# Side-chain edits in a nanobody against a carboxypeptidase-like regulatory domain

The modelled nanobody covered a threonine-rich face of β-strands on its target, together with neighbouring loops that carry proline, alanine and several charged residues. The target was a carboxypeptidase-like regulatory domain-containing protein from Streptomycetaceae. Every structure and effect reported here was computed rather than measured.

Target sequence: MHVNPPKHWGKYAGTVLGADDAGGTAPLAGATVRLDAKTSSHTLTTAEDGTFALWLDARDAPLTVTVTKDGYQPATAKVKIEKGETTIGDFTLKKAP

Starting nanobody: QVQLVESGGGLVQAGGSLRLSCAASGSISSLNLMGWYRQAPGKQRELVAVINDYGGTYYADSVEGRSTISSDNAKNTVYLQLSSLKPEDTAVYYCNAIELDEVIPGSEYDYWGQGTQVTVSS

In silico complex, binder last:
Amino acid sequence: MHVNPPKHWGKYAGTVLGADDAGGTAPLAGATVRLDAKTSSHTLTTAEDGTFALWLDARDAPLTVTVTKDGYQPATAKVKIEKGETTIGDFTLKKAP
Amino acid sequence: QVQLVESGGGLVQAGGSLRLSCAASGSISSLNLMGWYRQAPGKQRELVAVINDYGGTYYADSVEGRSTISSDNAKNTVYLQLSSLKPEDTAVYYCNAIELDEVIPGSEYDYWGQGTQVTVSS
């Protein structure tokens, strides 16, 4: 008998944009998305369209998410994950004041 | 309302080390991200390092391998150990803290210290 993957997993996904001083935004590729959970941590890099995604055990939430990119002020968020769901967490990074 | 106070700056010879401290005080529930920026005369303020409330860290390329950020969560204090210092590290170093609003998603409070001078001589 084969054991199915745990049913407690959920997906965390989102897009990182970079803002300019004029109010415009664009996808921010190569940004680091660090996910810190109760028992694990993960480091993701945004794709060319600024996207990221990861499946993880929802019982390990809440996540502390920290998004960094040279030239921008880092952003952070606390995120709950629901099993069997996709949770969307979008970020817009700004230049340091 | 939160106040950040930096300390530990000063004059040091090239190749030396310094430890900067940033203590937060005031009406704090939780500081979710703390870090250090620096600004040399005539230049834009740049990120040096950040640490989140789980201990996750990020370092700017310019100081990677030569700096360590750490925190004492019980004291709401963050430290930046700088080593192998170079004259180009001369700057005012500012502490920054971000506190997420527990009620309004996406809302946050952004706090800055007054800065501490680090001067690296040859």

Numbering is sequential along each chain and follows no antibody scheme. Each round edited the baseline, meaning the best design up to that point.

1. D53N was predicted to weaken binding greatly. In the baseline, Asp53 of the binder's CDR2 formed a hydrogen bond with target Thr64 and a salt bridge with target Lys78. Asparagine keeps the shape but lacks the charge, which suggests that the carboxylate mattered, although the variant could not be placed reliably on the target.

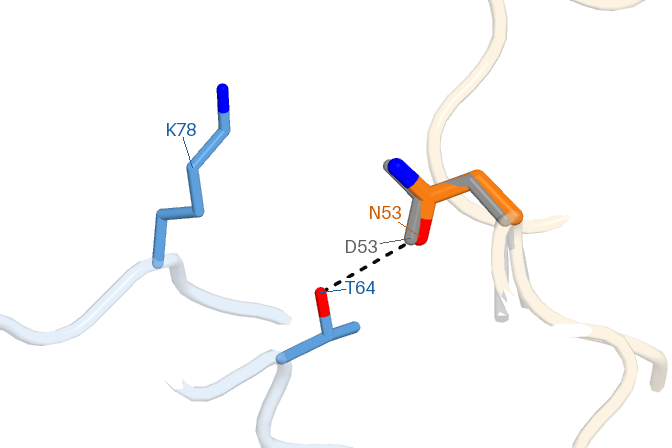
D53N beside target Thr64 and Lys78, with the old side chain in gray, the new one in orange and target residues in blue. Each close-up shows one of several predicted models, with close polar atoms joined by dashes; some don't hold up in repeat predictions, and the text doesn't count them.

2. Against the baseline, L100I likely lost on predicted binding. Both side chains at this CDR3 position rested on target Thr76 and Ala77. Isoleucine branches closer to the backbone and may have fitted differently, but the contacts did not explain the loss.

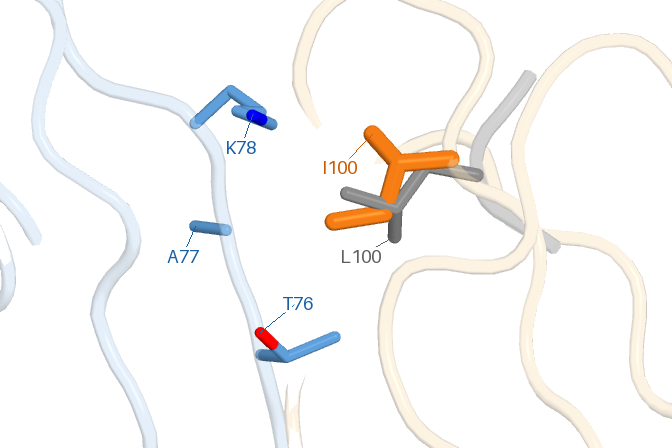
L100I with target Thr76, Ala77 and Lys78.

3. V50Q was a loser for predicted binding, by a wide margin. Val50 in CDR2 had lain against target Pro74, and the variant had no dependable binding arrangement. A longer, polar side chain probably suited the nonpolar proline ring poorly.

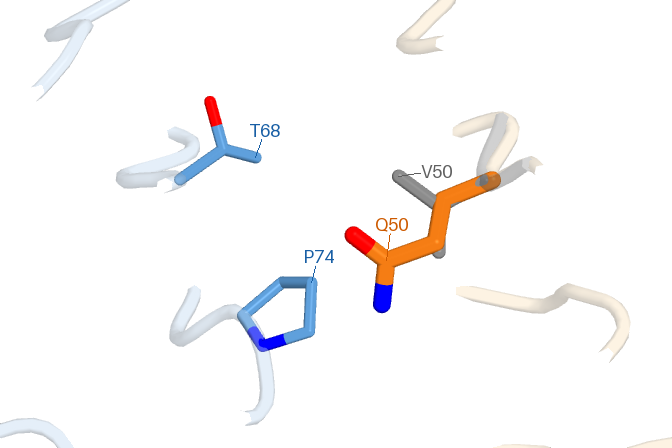
V50Q, laid onto the earlier design's pose, with target Thr68 and Pro74.

4. The I104V variant was expected to bind about as tightly as the baseline. Neither side chain at this CDR3 position touched the target consistently, so shortening it presumably cost little. The starting design remained the baseline.

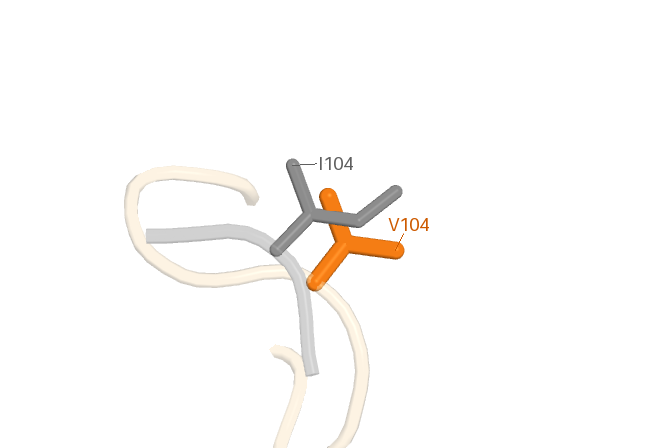
I104V, with no target residue near enough to be drawn.

5. In the model, Y58F increased binding, and it was carried forward. Removing the hydroxyl from this CDR2 ring ended its hydrogen bond to target Asp70 but preserved packing on target Thr68. Binder Tyr54 gained hydrogen bonds to the backbone of target Ala37 and Lys38, and binder Asn96 gained one to target Gln73. These may have outweighed the lost bond.

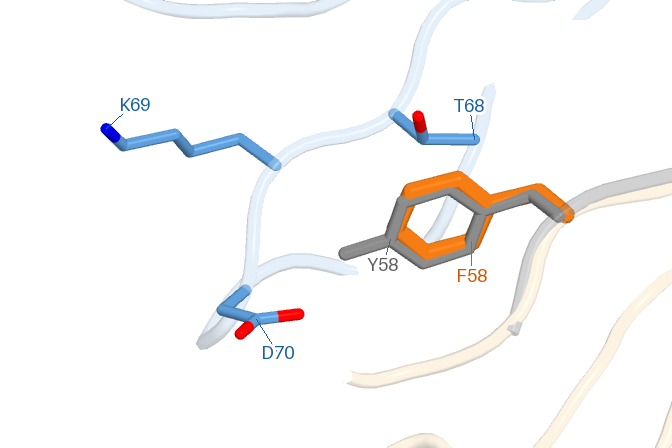
Y58F with target Thr68, Lys69 and Asp70.

6. D110S likely fell far behind the baseline in predicted binding. Asp110 in CDR3 had hydrogen-bonded to target Gln73, whereas the shorter serine made no lasting contact. Binder Tyr37 also left target Ala96, and binder Tyr54 traded its bonds to the backbone of target Ala37 and Lys38 for one to Pro62. Asp110 may therefore have helped seat the whole nanobody.

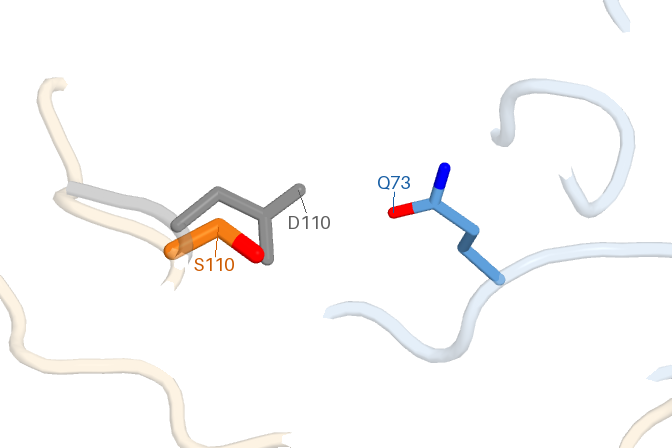
D110S with target Gln73.

7. G56Y came out a winner for predicted binding and entered the baseline. Glycine at this CDR2 position had only grazed target Arg34 and Asp36, while tyrosine lay against Arg34 and Thr66. Binder Phe58 additionally reached target Lys69 and Asp70. The new ring probably covered enough unused surface to offset losses that included the salt bridge from binder Asp53 to target Lys78.

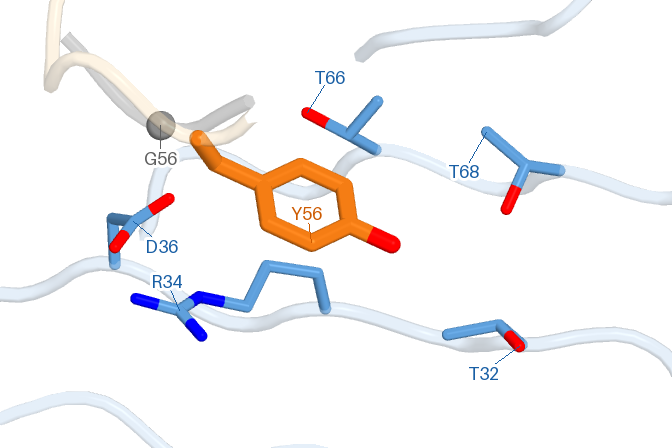
G56Y with target Thr32, Arg34, Asp36, Thr66 and Thr68.

8. The Y56Q variant was predicted to bind less tightly than the baseline. Glutamine touched and hydrogen-bonded to target Arg34 but gave up target Thr66. The salt bridge of binder Asp53 returned without rescuing the design, suggesting that broad aromatic packing was worth more here than added polar contacts.

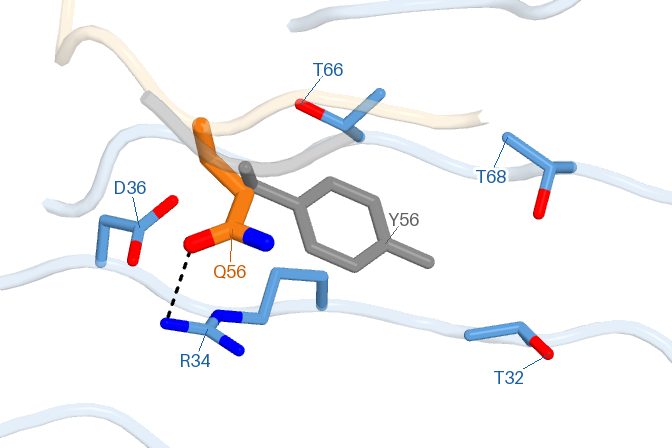
Y56Q with target Thr32, Arg34, Asp36, Thr66 and Thr68.

9. Y56G/F58Y/V103G/I104V sharply decreased computed binding. Binder positions 56 and 58 reverted to their starting residues, giving up packing on target Arg34, Thr66 and Lys69 while regaining the hydrogen bond to target Asp70. Binder positions 103 and 104 had no stable contact before or after. The reversions were the likelier cause, though the edits were not separated.

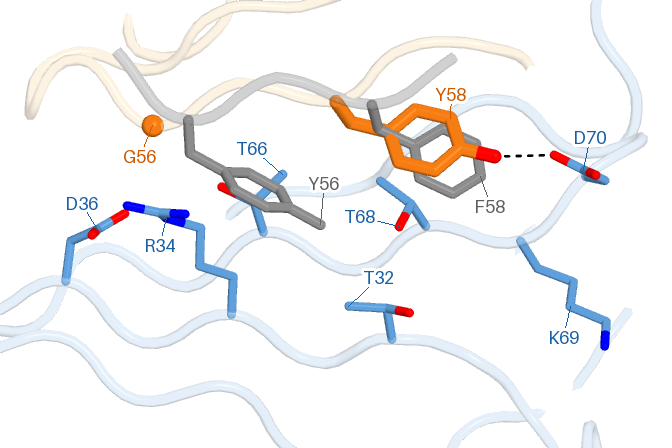
F58Y and Y56G with target Thr32, Arg34, Asp36, Thr66, Thr68, Lys69 and Asp70.

10. Y56V likely lost to the baseline on modelled binding. Valine kept contact with target Arg34 but not Thr66, and binder Phe58 withdrew from target Lys69 and Asp70. Since polar glutamine and nonpolar valine both fell short, tyrosine's advantage seemed to lie in its size and flat shape.

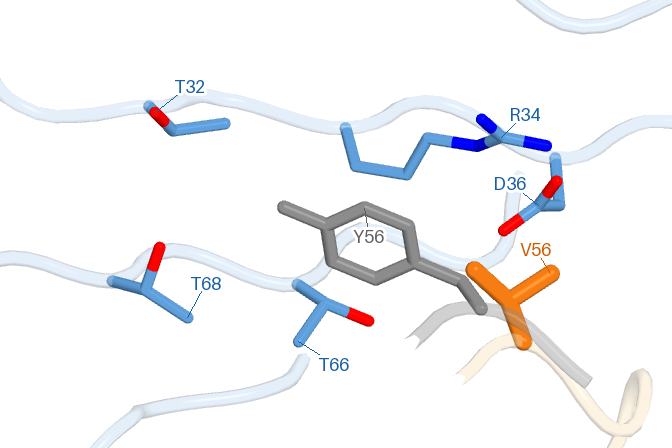
Y56V with target Thr32, Arg34, Asp36, Thr66 and Thr68.

11. N32T/F58H/L100I/I104V was a winner for predicted binding, and all four edits were kept. Binder Thr32 in CDR1 settled on target Thr76, which asparagine had scarcely reached. Binder His58 retained only target Thr68, binder Ile100 held target Thr76 and Lys78 but not Ala77, and binder Val104 made no regular contact. Binder Asn52 and Asp53 gained contacts with target Thr64. No single edit could be credited, and L100I had been unfavorable alone in an earlier baseline.

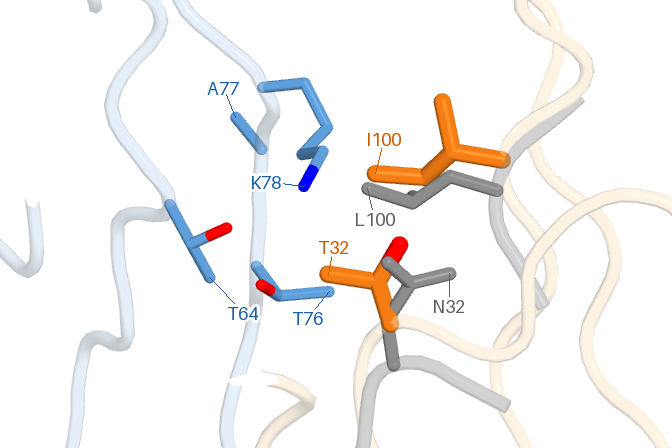
L100I and N32T with target Thr64, Thr76, Ala77 and Lys78.

12. The L33G complex was modelled as far less tight than the baseline. Leu33 in CDR1 had spanned target Thr66, Pro74 and Thr76, whereas glycine merely brushed Thr76. Binder Ile98 also lost target Thr76, and binder Ile100 lost target Lys78. Removing the side chain probably left a hollow at the center of the interface.

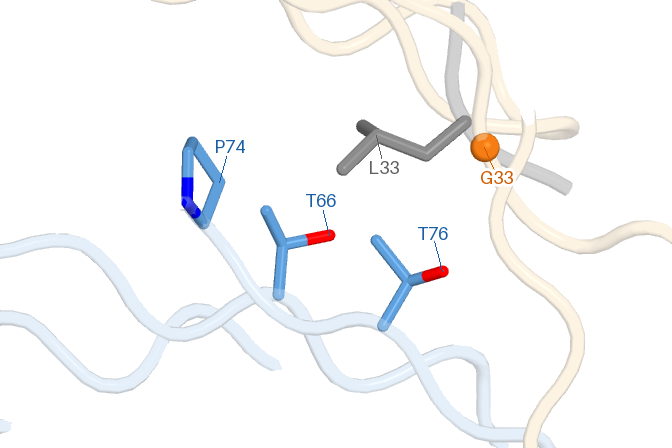
L33G with target Thr66, Pro74 and Thr76.

13. According to the prediction, T32D/Y56G/H58Y/D110N greatly decreased binding. The replaced binder residues had engaged target Thr76, Arg34, Thr66, Thr68 and Gln73. Losing the ring at position 56 plausibly contributed, but with four edits and no trustworthy placement of the variant, the cause remained unresolved.

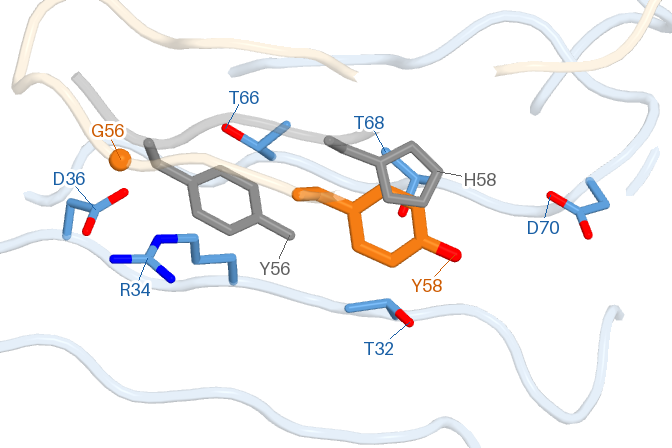
Y56G and H58Y with target Thr32, Arg34, Asp36, Thr66, Thr68 and Asp70.

14. Against the baseline, L33F likely lost heavily on computed binding. Phenylalanine still met target Thr66, Pro74 and Thr76, and binder Glu102 gained a salt bridge to target Lys78. However, binder Tyr37, Arg45 and Val50 parted from target Gln73, Ala96 and Pro74, respectively. The larger ring may have propped the surfaces apart, and together with L33G this pointed to a leucine-sized space.

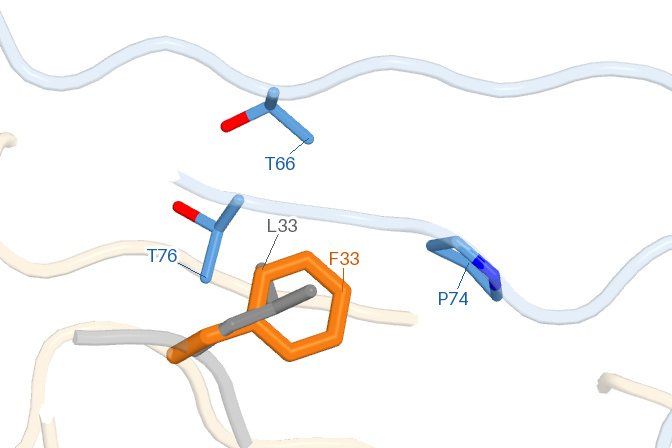
L33F with target Thr66, Pro74 and Thr76.

15. E108D was roughly neutral for predicted binding and was not kept. Both acidic side chains at this CDR3 position only skimmed target Thr76, consistent with a peripheral site where length mattered little.

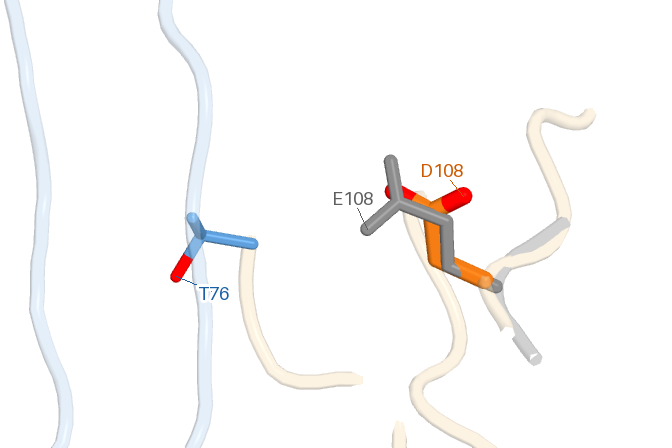
E108D with target Thr76.

16. The D53Y variant was expected to bind much less tightly than the baseline. In this baseline, binder Asp53 touched and hydrogen-bonded to target Thr64 and paired with target Lys78. Tyrosine held none of these contacts, and neighbouring binder Asn52 and Tyr54 lost packing too. As with D53N, the result suggested a need for a small, negatively charged side chain.

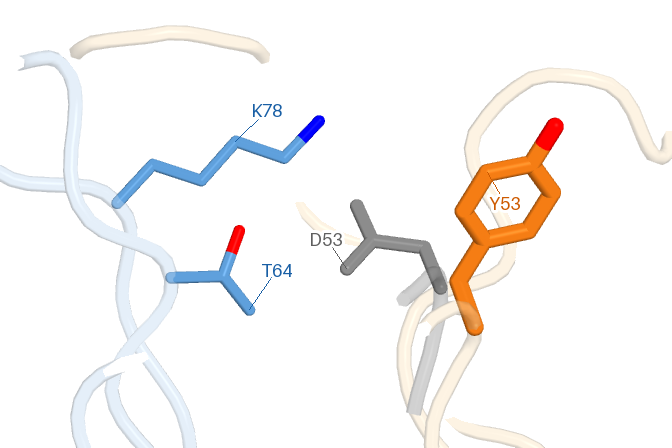
D53Y with target Thr64 and Lys78.

17. N96L strongly decreased modelled binding. Both residues at this CDR3 position made only marginal contact with target Gln73, so direct contacts did not account for the drop. The effect may have been indirect, since binder framework residue Tyr37 lost target Gln73 and Ala96, and binder Arg45 also lost Ala96.

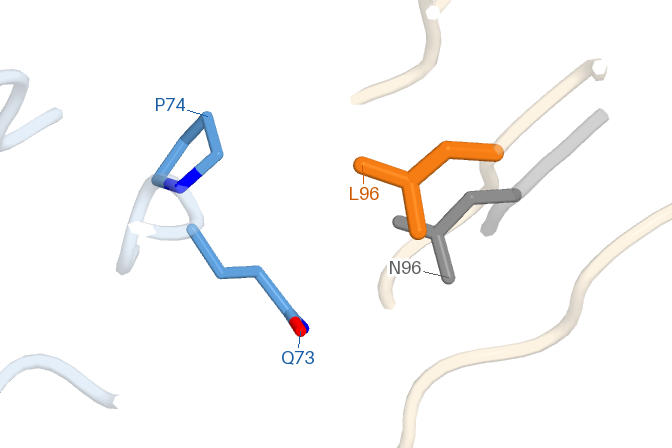
N96L with target Gln73 and Pro74.

18. T32Q/Y56I/I100V/D110Q likely trailed the baseline badly in predicted binding. The replaced residues had supplied packing on target Thr76, Arg34, Thr66 and Lys78, and the hydrogen bond to target Gln73. The variant's position on the target was uncertain, so no edit could be singled out, although other replacements of binder Tyr56 and Asp110 had been unfavorable alone.

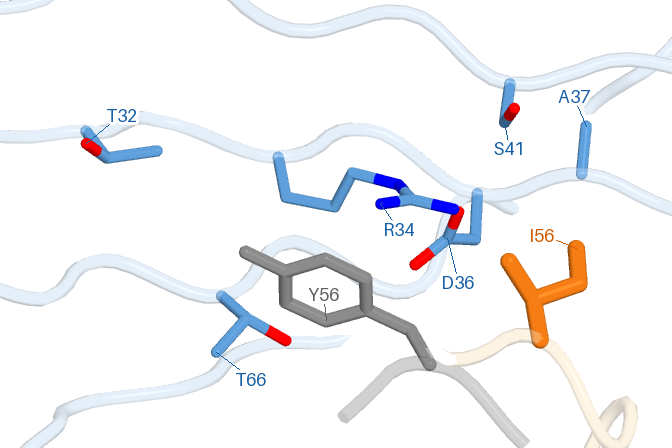
Y56I with target Thr32, Arg34, Asp36, Ala37, Ser41 and Thr66.

The best design was the one from round 11. It differed from the start by N32T/G56Y/Y58H/L100I/I104V and was predicted to bind far better, with a confidently modelled interface.

Final nanobody: QVQLVESGGGLVQAGGSLRLSCAASGSISSLTLMGWYRQAPGKQRELVAVINDYGYTHYADSVEGRSTISSDNAKNTVYLQLSSLKPEDTAVYYCNAIEIDEVVPGSEYDYWGQGTQVTVSS

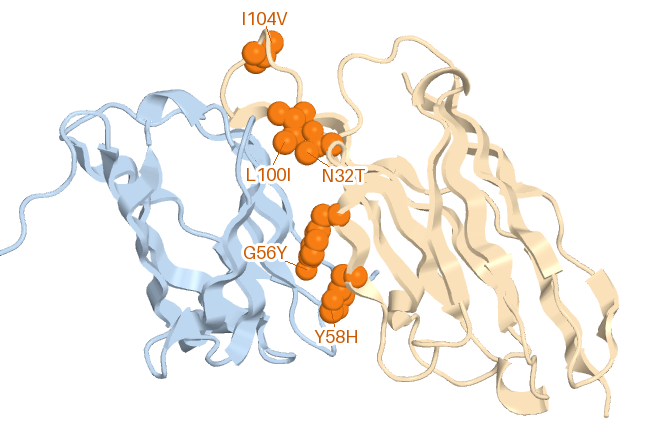
The whole final complex, with the target in pale blue, the binder in pale orange and side chains that differ from the start as orange spheres.

Overall, the predictions favored a closely fitted nonpolar center bordered by specific polar contacts. At the center, they preferred binder Leu33 across target Thr66, Pro74 and Thr76, and binder Val50 against Pro74. Around it, they favored binder Asp53 facing target Thr64 and Lys78, binder Asp110 facing target Gln73, and the broad ring of binder Tyr56 over target Arg34 and Thr66. Asparagine was preferred to leucine at binder position 96, despite little direct contact.

At binder position 58, phenylalanine did better than tyrosine on target Thr68, while binder His58, Thr32 and Ile100 were supported only as part of a combination. Conservative edits at binder positions 104 and 108 made little difference. The predictions argued against removing or enlarging the side chain at binder position 33, placing a long polar residue at 50, replacing the aspartates at 53 or 110, and shrinking the residue at 56.